The target is a bacterial protein containing a DUF4065 domain, and the sequence used may be only part of it: MNEITIFSVAEWFLNKEPMTHKKLQKLCWYAYSWFIYIENDSPEDLTNKLFDCKFQAWVHGPVSTELYDIYKGSGMTLLETSKSPKFNAEVEKFLNDIFDNYGEFDGGELESITHQELPWKNARGDLKPYEASQNVISDKDIFKEYAER

The binder is an antibody Fv with these starting chains: VH: DVQLQESGPSLVKPSQTLSLTCSVTGDSDSGDLWSWIRKFPGNRLEYMGYVENGVFPQYNPSLKSRISITRDTSKNQYYLDLNSVTTEDTATYYCANYAGDYWGQGTLVTVSA VL: DIVLTQSPATLSVTPGNSVSLSCRASQSVNDYFHWYQQKSHESPRLLIKAASTLESGIPSRFSGSGSGTDFTLSINSVETEDFGMYFCQQLDYDSHTFGGGTKLEIK

Co-folded model of the target and the binder:
């Protein structure tokens, strides 16, 4: 079984289909986000995480800079992988559920969805659409987003 | 302050690719948003597109099949490639930040046989 | 995409008089709206951002107003240095367009 990191989760999604860097970032974001809500009981104790990551609130939605550093320079090309990471059955079912719910959208559609959600909006605060940001998205706001649905 | 400077050819033949470079000085912020805009004869401005850190471009739909905006992350440079140019692509090309408060001086590109 | 219609196309004014330049959007753009000045052989210069916020270093005779679909750039007591082209711009996450411009010229 492979260690669960943002990188191995990204490779797992790329094994499902080729996709743009933007779509990959957003699928990893939703995997991280839903896991926080599903696997924790309280916004005051968010110790159960799929992987450790600090997502930033960019103009184009939540972004992991670690993942960005690997795939920067790809432009709009479809990313592919020859790797096939394996996770335990519960994690693989969870990732399949994420892909089933979000995988039908392209990167721009997913970006637009993130713009409507509390975690990205709160990290942006009063920033205008034309203002860059490296503000870190709050895990507490992630939990709150899905708890209030 | 940020300074921007366009560079590249002033004359390009039809069907070729127009390639321009924007050199940025005084900026080391990795979260920057950089744009390309062009001004046609007759004073019409067209927003061509922008890129967030060289990864997440957004292009004007009228150019989508022909345009590429990229960044060399080891340099403070942004690039515009516009494929299959025609005489209708003759314009002054500007690089600017997305917020619009910093602009290069512009470079006139003429597309002519 | 959102179309910005500027009027008039040309505006002739005697220095010292005040003018208003109009920009109308084909659909609501709220406060993601800028005004630029461009003089001959110069790059565009940001005057007003977010519909009504004066950019640092721009003279206070310039002001912006409007919301929704109707936006106005006002110049109180036009000076000779103000002649040139004026462009409105809207920018949203998904749409970025300029108006056709208004030429401000000496009467």
């Amino acid at each position: 079984m492979n260690e669960i990191t943002i990188f191995s989760v990204a490779e797992w999604f790329l094994n499902k289909e080729p996709m743009t860097h933007k779509k990959l970032q957003k699928l990893c974001w939703y995997a991280y986000s839903w896991f926080i809500y599903i696997e924790n009981d309280s916004p005051e104790d968010l110790t159960n995480k799929l992987f450790d990551c600090k997502f930033q609130a960019w103009v184009h939605g939540p972004v992991s800079t670690e993942l960005y550093d690997i795939y920067k320079g790809s432009g709009m090309t479809l990313l592919e992988t020859s790797k096939s990471p394996k996770f335990n059955a519960e994690v693989e079912k969870f990732l399949n559920d994420i892909f089933d719910n979000y995988g039908e959208f392209d990167g721009g559609e997913l970006e637009s969805i993130t713009h409507q959600e509390l975690p990205w909006k709160n990290a942006r605060g009063d920033l205008k659409p034309y203002e860059a940001s490296q503000n870190v998205i709050s895990d507490k706001d992630i939990f709150k987003e899905y708890a209030e649905r | 302050d940020v300074q921007l400077q366009e560079s590249g050819p002033s004359l390009v033949k039809p069907s070729q690719t127009l390639s321009l470079t924007c050199s940025v000085t005084g900026d080391s912020d990795s979260g920057d948003l950089w744009s390309w805009i062009r001004k046609f004869p007759g004073n019409r401005l067209e927003y061509m597109g922008y890129v967030e850190n060289g990864v997440f471009p957004q292009y004007n739909p009228s150019l989508k099949s022909r345009i590429s905006i990229t960044r060399d992350t080891s340099k403070n440079q942004y690039y515009l490639d516009l494929n299959s140019v025609t005489t209708e692509d003759t314009a002054t090309y500007y690089c600017a930040n997305y917020a619009g408060d910093y602009w290069g001086q512009g470079t006139l590109v003429t597309v002519s046989a | 995409d959102i179309v910005l219609t500027q009027s008039p196309a040309t505006l002739s004014v005697t220095p010292g008089n005040s003018v208003s330049l109009s920009c109308r959007a084909s659909q609501s753009v709220n406060d993601y709206f800028h005004w630029y000045q461009q003089k001959s052989h110069e790059s565009p210069r940001l005057l007003i951002k977010a519909a009504s916020t004066l950019e640092s270093g721009i003279p206070s005779r310039f002001s912006g107003s409007g919301s929704g679909t109707d936006f106005t750039l006002s110049i109180n007591s036009v000076e000779t240095e103000d002649f040139g082209m004026y462009f409105c711009q809207q920018l949203d996450y998904d749409s970025h367009t300029f108006g056709g411009g208004t030429k401000l010229e000496i009467k």

The site combines the target's loops around Trp58–Val63 and Leu127–Ala132 with helical residues including His21, Lys22, Tyr68 and His115. Numbering runs sequentially along each chain and follows no antibody scheme. All structures and binding effects here are computed, not measured in a laboratory. Each variant is compared with the parent, the best design so far, which stays unchanged unless stated.

Heavy-chain F56W is a much poorer predicted binder. In CDR-H2, Phe56 nestles among target His21, Lys22, Gln25, Trp58, His60 and Val63, with a backbone hydrogen bond to His60. The variant cannot be placed reliably, suggesting that the larger indole does not fit.

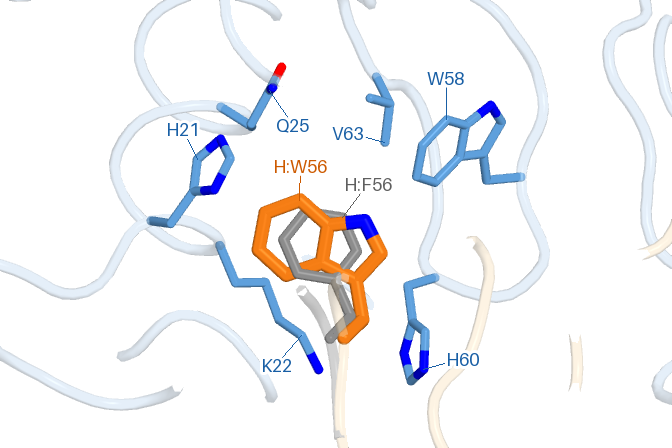
Heavy-chain F56W on the parent's pose near target His21, Trp58 and His60, with the old side chain gray, the new one orange and target residues blue. Only one of the repeated predictions is pictured each time, with dashes for its possible hydrogen bonds; the text goes by what most predictions agree on, which may be fewer bonds.

Light-chain A50Y comes out far behind in the prediction. This CDR-L2 alanine only grazes target Tyr130, and with tyrosine there is no dependable pose. A bulky ring may crowd the target loop.

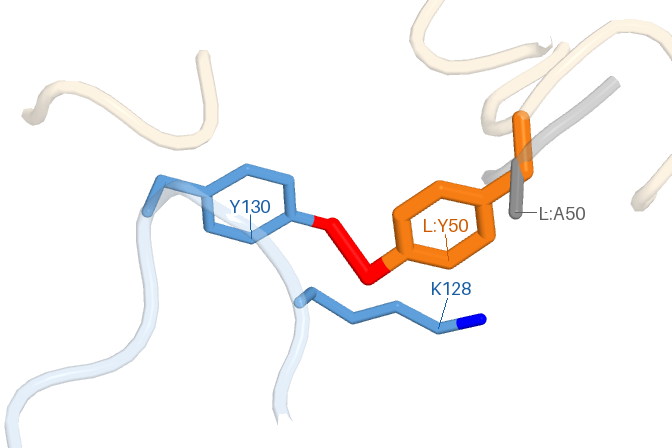
Light-chain A50Y beside target Lys128 and Tyr130.

With heavy-chain G31I, computed binding goes down. The CDR-H1 glycine brushes target Ala132 and Gln134, and isoleucine leaves the pose uncertain. A branched side chain may lack room or restrict the loop's backbone.

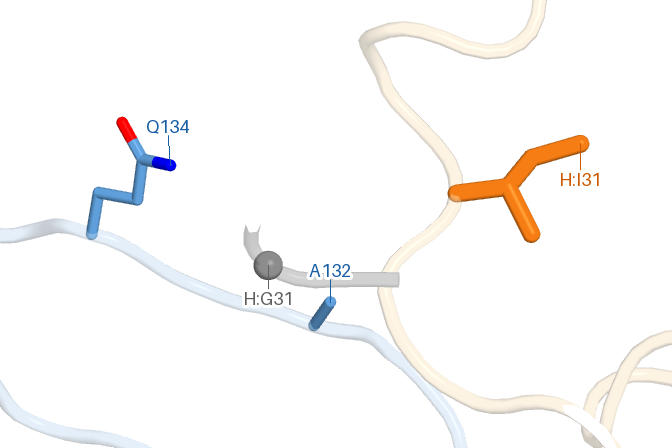
Heavy-chain G31I on the parent's pose, near target Ala132 and Gln134.

Heavy-chain N53I + F56Y scores far below the parent in predicted binding. In CDR-H2, Asn53 lies against target Trp58 and Tyr68 and hydrogen-bonds to Tyr68 through its backbone. The variant puts a branched hydrophobe there and a hydroxyl on the Phe56 ring. No reliable pose emerges, and either swap could be responsible.

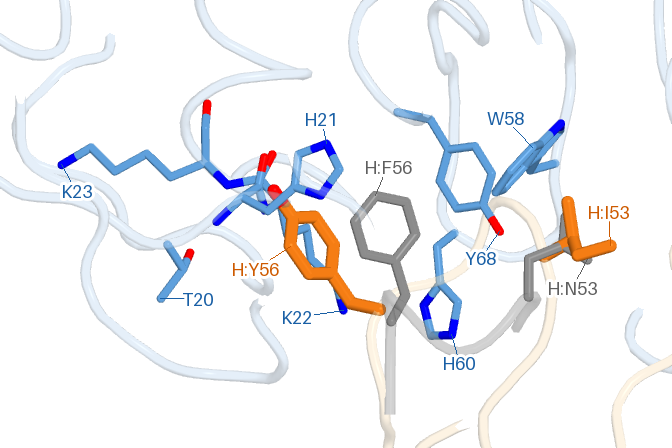
Heavy-chain N53I + F56Y on the parent's pose, near target Lys22, Trp58, His60 and Tyr68.

Heavy-chain N53E + G54R lowers computed binding sharply. Long, charged side chains replace the asparagine against target Trp58 and Tyr68 and a glycine that skims target Gly73. The pose becomes uncertain, perhaps because this stretch of CDR-H2 needs compact residues.

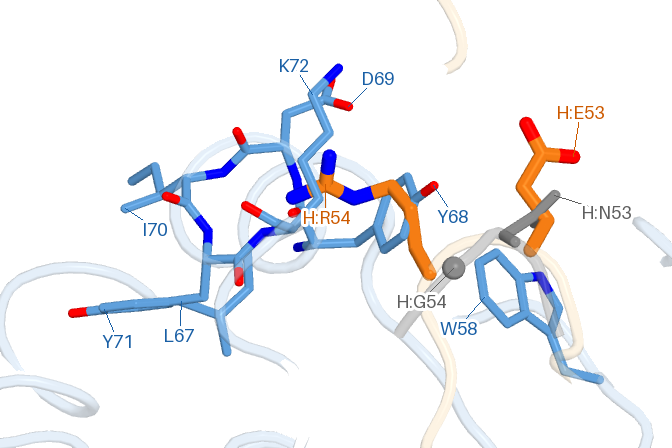
Heavy-chain N53E + G54R on the parent's pose, near target Trp58, Tyr68 and Lys72.

Heavy-chain Q58T is a much better predicted binder and becomes the parent. The CDR-H2 glutamine hardly reaches target His60, whereas threonine hydrogen-bonds to it. A short polar side chain, with less freedom to lose, plausibly suits the imidazole. Heavy-chain Ala99 also gains contact with target Tyr130. The gain comes despite losses in the heavy chain: Glu52 packing on target His60, Val55 packing on target His21, and the Phe56 backbone bond.

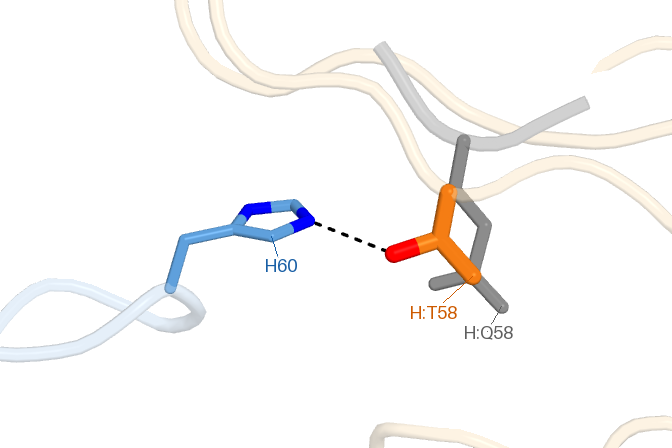
Heavy-chain Q58T beside target His60.

Heavy-chain G31L + light-chain F33L comes out behind in the prediction. Leucine loses the glycine's faint contact with target Ala132, while light-chain position 33, in CDR-L1, makes no lasting target contact with either residue. Heavy-chain Ala99 leaves target Tyr130, so an indirect change in loop packing is possible.

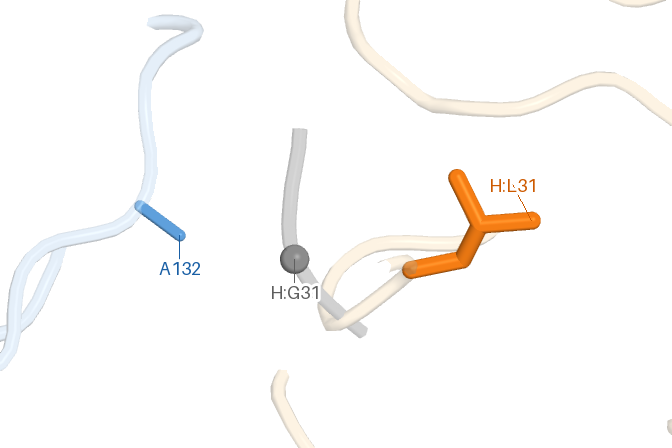
Heavy-chain G31L beside target Ala132.

With heavy-chain Y50G + light-chain Y32L, computed binding falls steeply. Glycine removes the CDR-H2 ring that rests on target Val59 and His60. In CDR-L1, leucine keeps the tyrosine's contact with target Pro129 but not Lys128. Light-chain Tyr93 also loses target Val59, His115 and Trp120, suggesting that the damage spreads beyond the swapped residues.

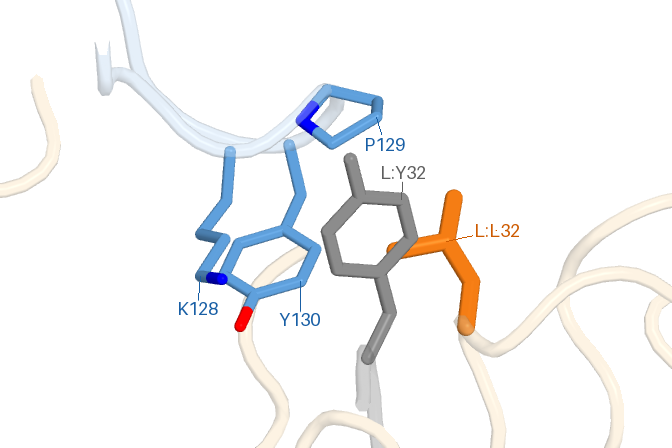
Light-chain Y32L beside target Lys128, Pro129 and Tyr130.

Heavy-chain S30A leaves predicted binding about level and is not kept. The CDR-H1 serine scarcely meets target Ala132 and alanine has no persistent contact, so the hydroxyl appears to contribute little.

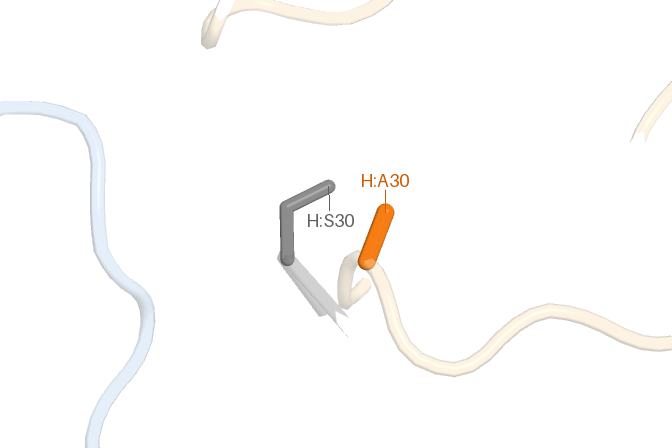
Heavy-chain S30A, with no target residue close enough to be drawn.

Light-chain L91E + Y93M is a far poorer predicted binder. In CDR-L3, Leu91 lies against target Tyr130, and Tyr93 against target Val59, His115, Trp120 and Pro129. Neither replacement holds these contacts, and a carboxylate and a flexible chain are probably poor matches for this ring-rich surface. The pose shifts, separating heavy-chain Tyr50 from target Val59 and breaking the salt bridge from light-chain Asp31 to target Lys128.

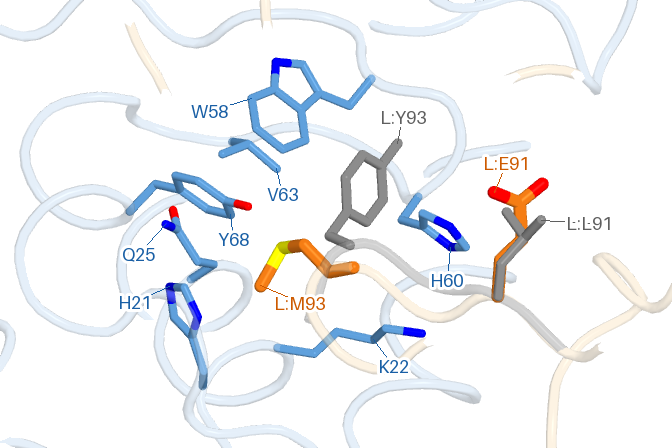
Light-chain L91E + Y93M, with the old binder laid onto the new pose and target His21, Trp58 and His60 among the residues drawn.

Heavy-chain V55L + light-chain H34Y comes out far behind in the prediction. Val55 in CDR-H2 touches target Tyr68 and Lys72, and His34 in CDR-L1 touches target Tyr130. Both swaps add bulk at existing contacts, which may explain why no credible pose is found.

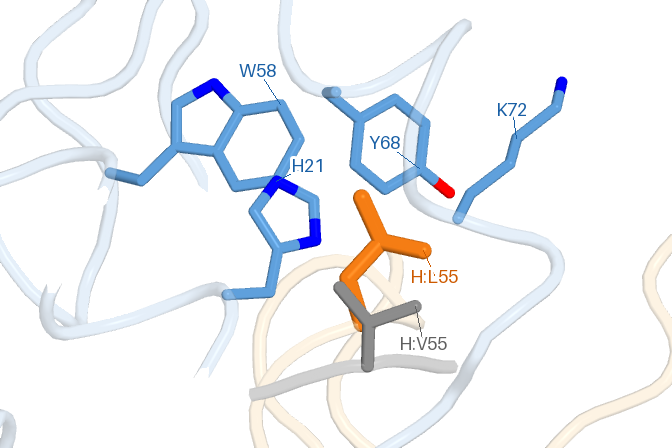
Heavy-chain V55L on the parent's pose, near target Tyr68 and Lys72.

Light-chain Y32S + E55Q scores above the parent in predicted binding and replaces it. Tyrosine at 32 contacts target Lys128 and Pro129, whereas serine contacts Pro129 and Tyr130. Position 55, in CDR-L2, loses a charge but has no stable target contact before or after. Light-chain framework Lys49 now meets target Tyr130, and light-chain Tyr93 hydrogen-bonds to target Arg124. The small serine may let the target loop settle closer, although neither swap is tested alone.

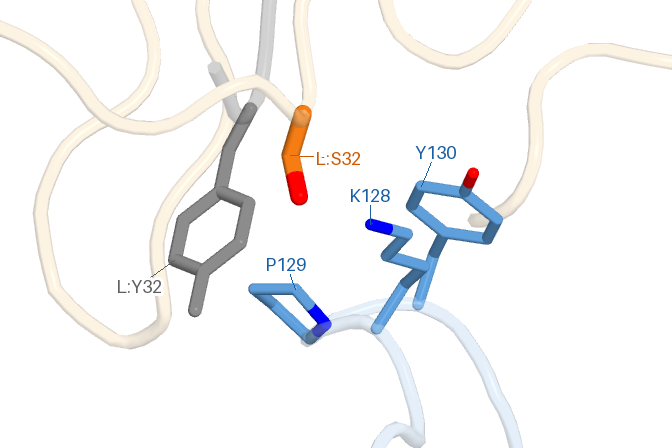
Light-chain Y32S beside target Lys128, Pro129 and Tyr130.

With heavy-chain F56Y, computed binding goes down sharply. Tyrosine keeps the phenylalanine's contacts with target His21, Lys22, Trp58, His60 and Val63, including the backbone bond to His60, which is present again in this parent. The contacts do not explain the drop, though burying an unpaired hydroxyl is one possibility.

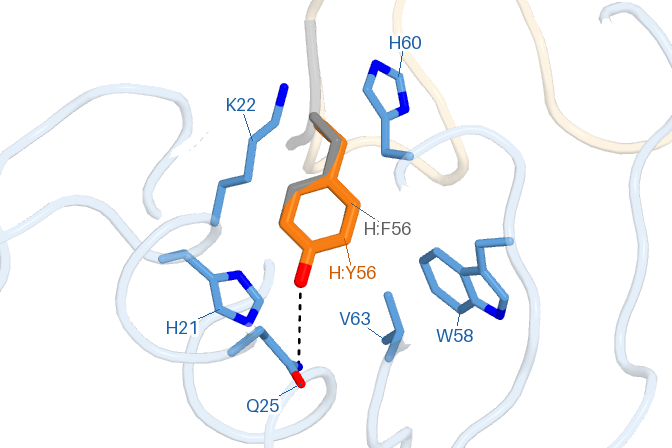
Heavy-chain F56Y among target His21, Lys22, Trp58, His60 and Val63.

Heavy-chain L33M + V55F is a much poorer predicted binder. Leu33 in CDR-H1 spans target Val59 and Ala132, and Val55 sits against target Tyr68 and Lys72. The variant has no trustworthy pose. Methionine's flexibility or phenylalanine's bulk could be the cause.

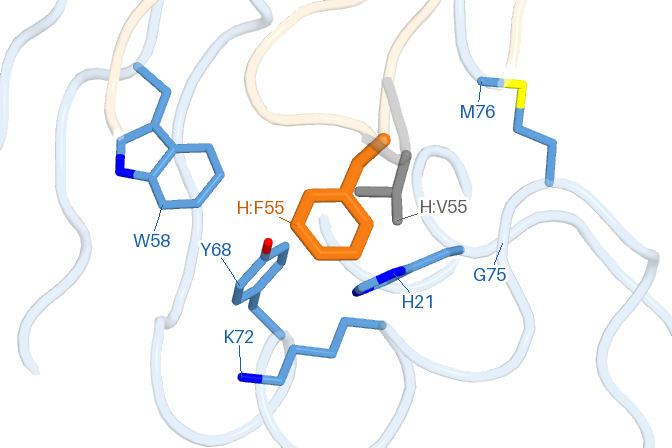
Heavy-chain V55F on the parent's pose, near target Tyr68, Lys72 and Met76.

Heavy-chain F56T + light-chain D31Q falls far behind in the prediction. Threonine removes the ring seated by target Trp58 and His60, and neutral glutamine cannot form the CDR-L1 aspartate's salt bridge to target Lys128. Either loss might account for the unresolved pose.

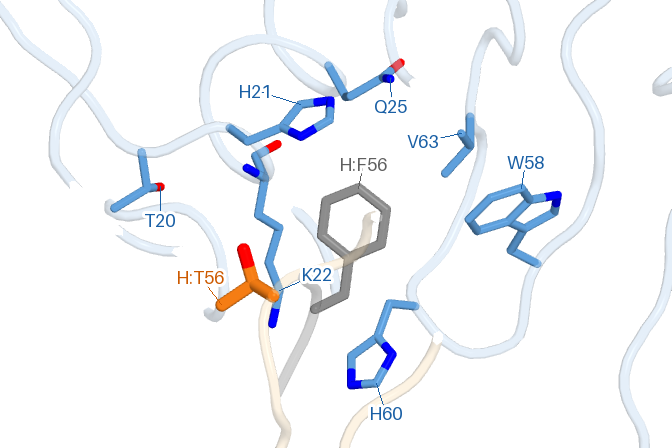
Heavy-chain F56T on the parent's pose, near target His21, Trp58, His60 and Val63.

Heavy-chain Y50R + light-chain L91I scores far below the parent in predicted binding. Arginine keeps target His60 but loses Val59, and isoleucine keeps target Tyr130 but loses Pro129. Light-chain Ser32 also parts from target Tyr130. Added contacts from heavy-chain Glu52 to target His60 and heavy-chain Phe56 to target Gln25 apparently cannot offset the lost nonpolar packing.

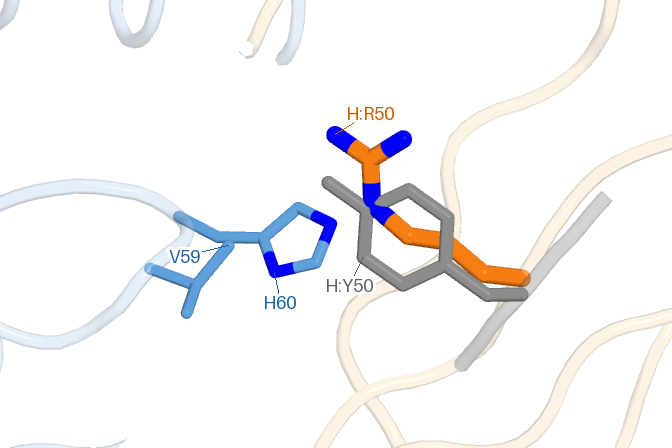
Heavy-chain Y50R beside target Val59 and His60.

With heavy-chain Y50F + light-chain D31H, computed binding goes down. Phenylalanine preserves the packing on target Val59 and His60, while histidine trades the salt bridge to target Lys128 for contact with Pro129. Heavy-chain Ala99, light-chain Ser32 and light-chain Tyr93 lose target Tyr130, Pro129 and Val59, respectively. The missing charge pair is a plausible cause, but the missing hydroxyl may also matter.

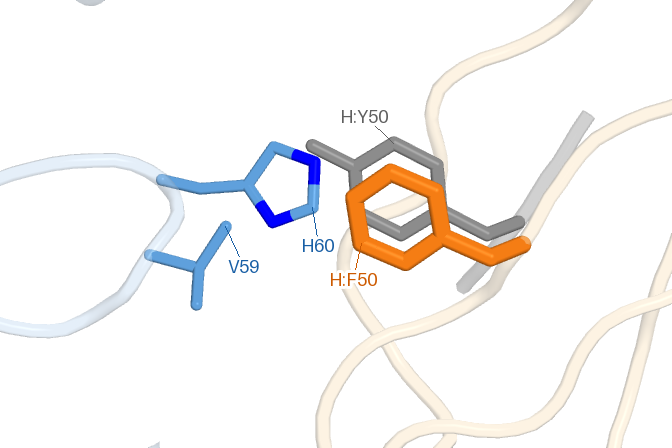
Heavy-chain Y50F beside target Val59 and His60.

The best design overall carries heavy-chain Q58T and light-chain Y32S + E55Q. It is a much better predicted binder than the start, with a confidently modelled interface: VH: DVQLQESGPSLVKPSQTLSLTCSVTGDSDSGDLWSWIRKFPGNRLEYMGYVENGVFPTYNPSLKSRISITRDTSKNQYYLDLNSVTTEDTATYYCANYAGDYWGQGTLVTVSA VL: DIVLTQSPATLSVTPGNSVSLSCRASQSVNDSFHWYQQKSHESPRLLIKAASTLQSGIPSRFSGSGSGTDFTLSINSVETEDFGMYFCQQLDYDSHTFGGGTKLEIK

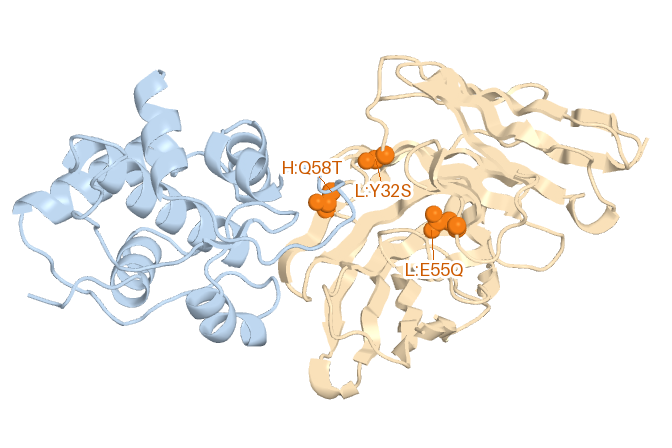
The whole final complex, with the target pale blue, the binder pale orange and side chains that differ from the start as orange spheres.

The predictions favor a binder that holds both target loops. Around target Trp58–His60, the heavy chain does best with phenylalanine at 56, a short hydrogen-bonding threonine at 58 and an aromatic ring at 50. Heavy-chain Glu52, never varied, hydrogen-bonds to the target backbone there, while compact Asn53 and Val55 lie against target Tyr68 and Leu33 links the two loops.

Around target Lys128–Tyr130, the favored light chain has an acid at 31, a small serine at 32, histidine at 34, leucine at 91 and a tyrosine at 93 that also reaches target His115, Trp120 and Arg124. Heavy-chain Tyr98 and Ala99 help enclose target Tyr130. Most of these preferences rest on paired swaps and are tentative.

Single swaps argue most directly against tryptophan or tyrosine at heavy-chain 56, and against bulk at heavy-chain 31 or light-chain 50, where a sparse contact need not mean free space. The predictions also disfavor variants that enlarge heavy-chain 55, put charges into nonpolar contacts or give up the salt bridge to target Lys128.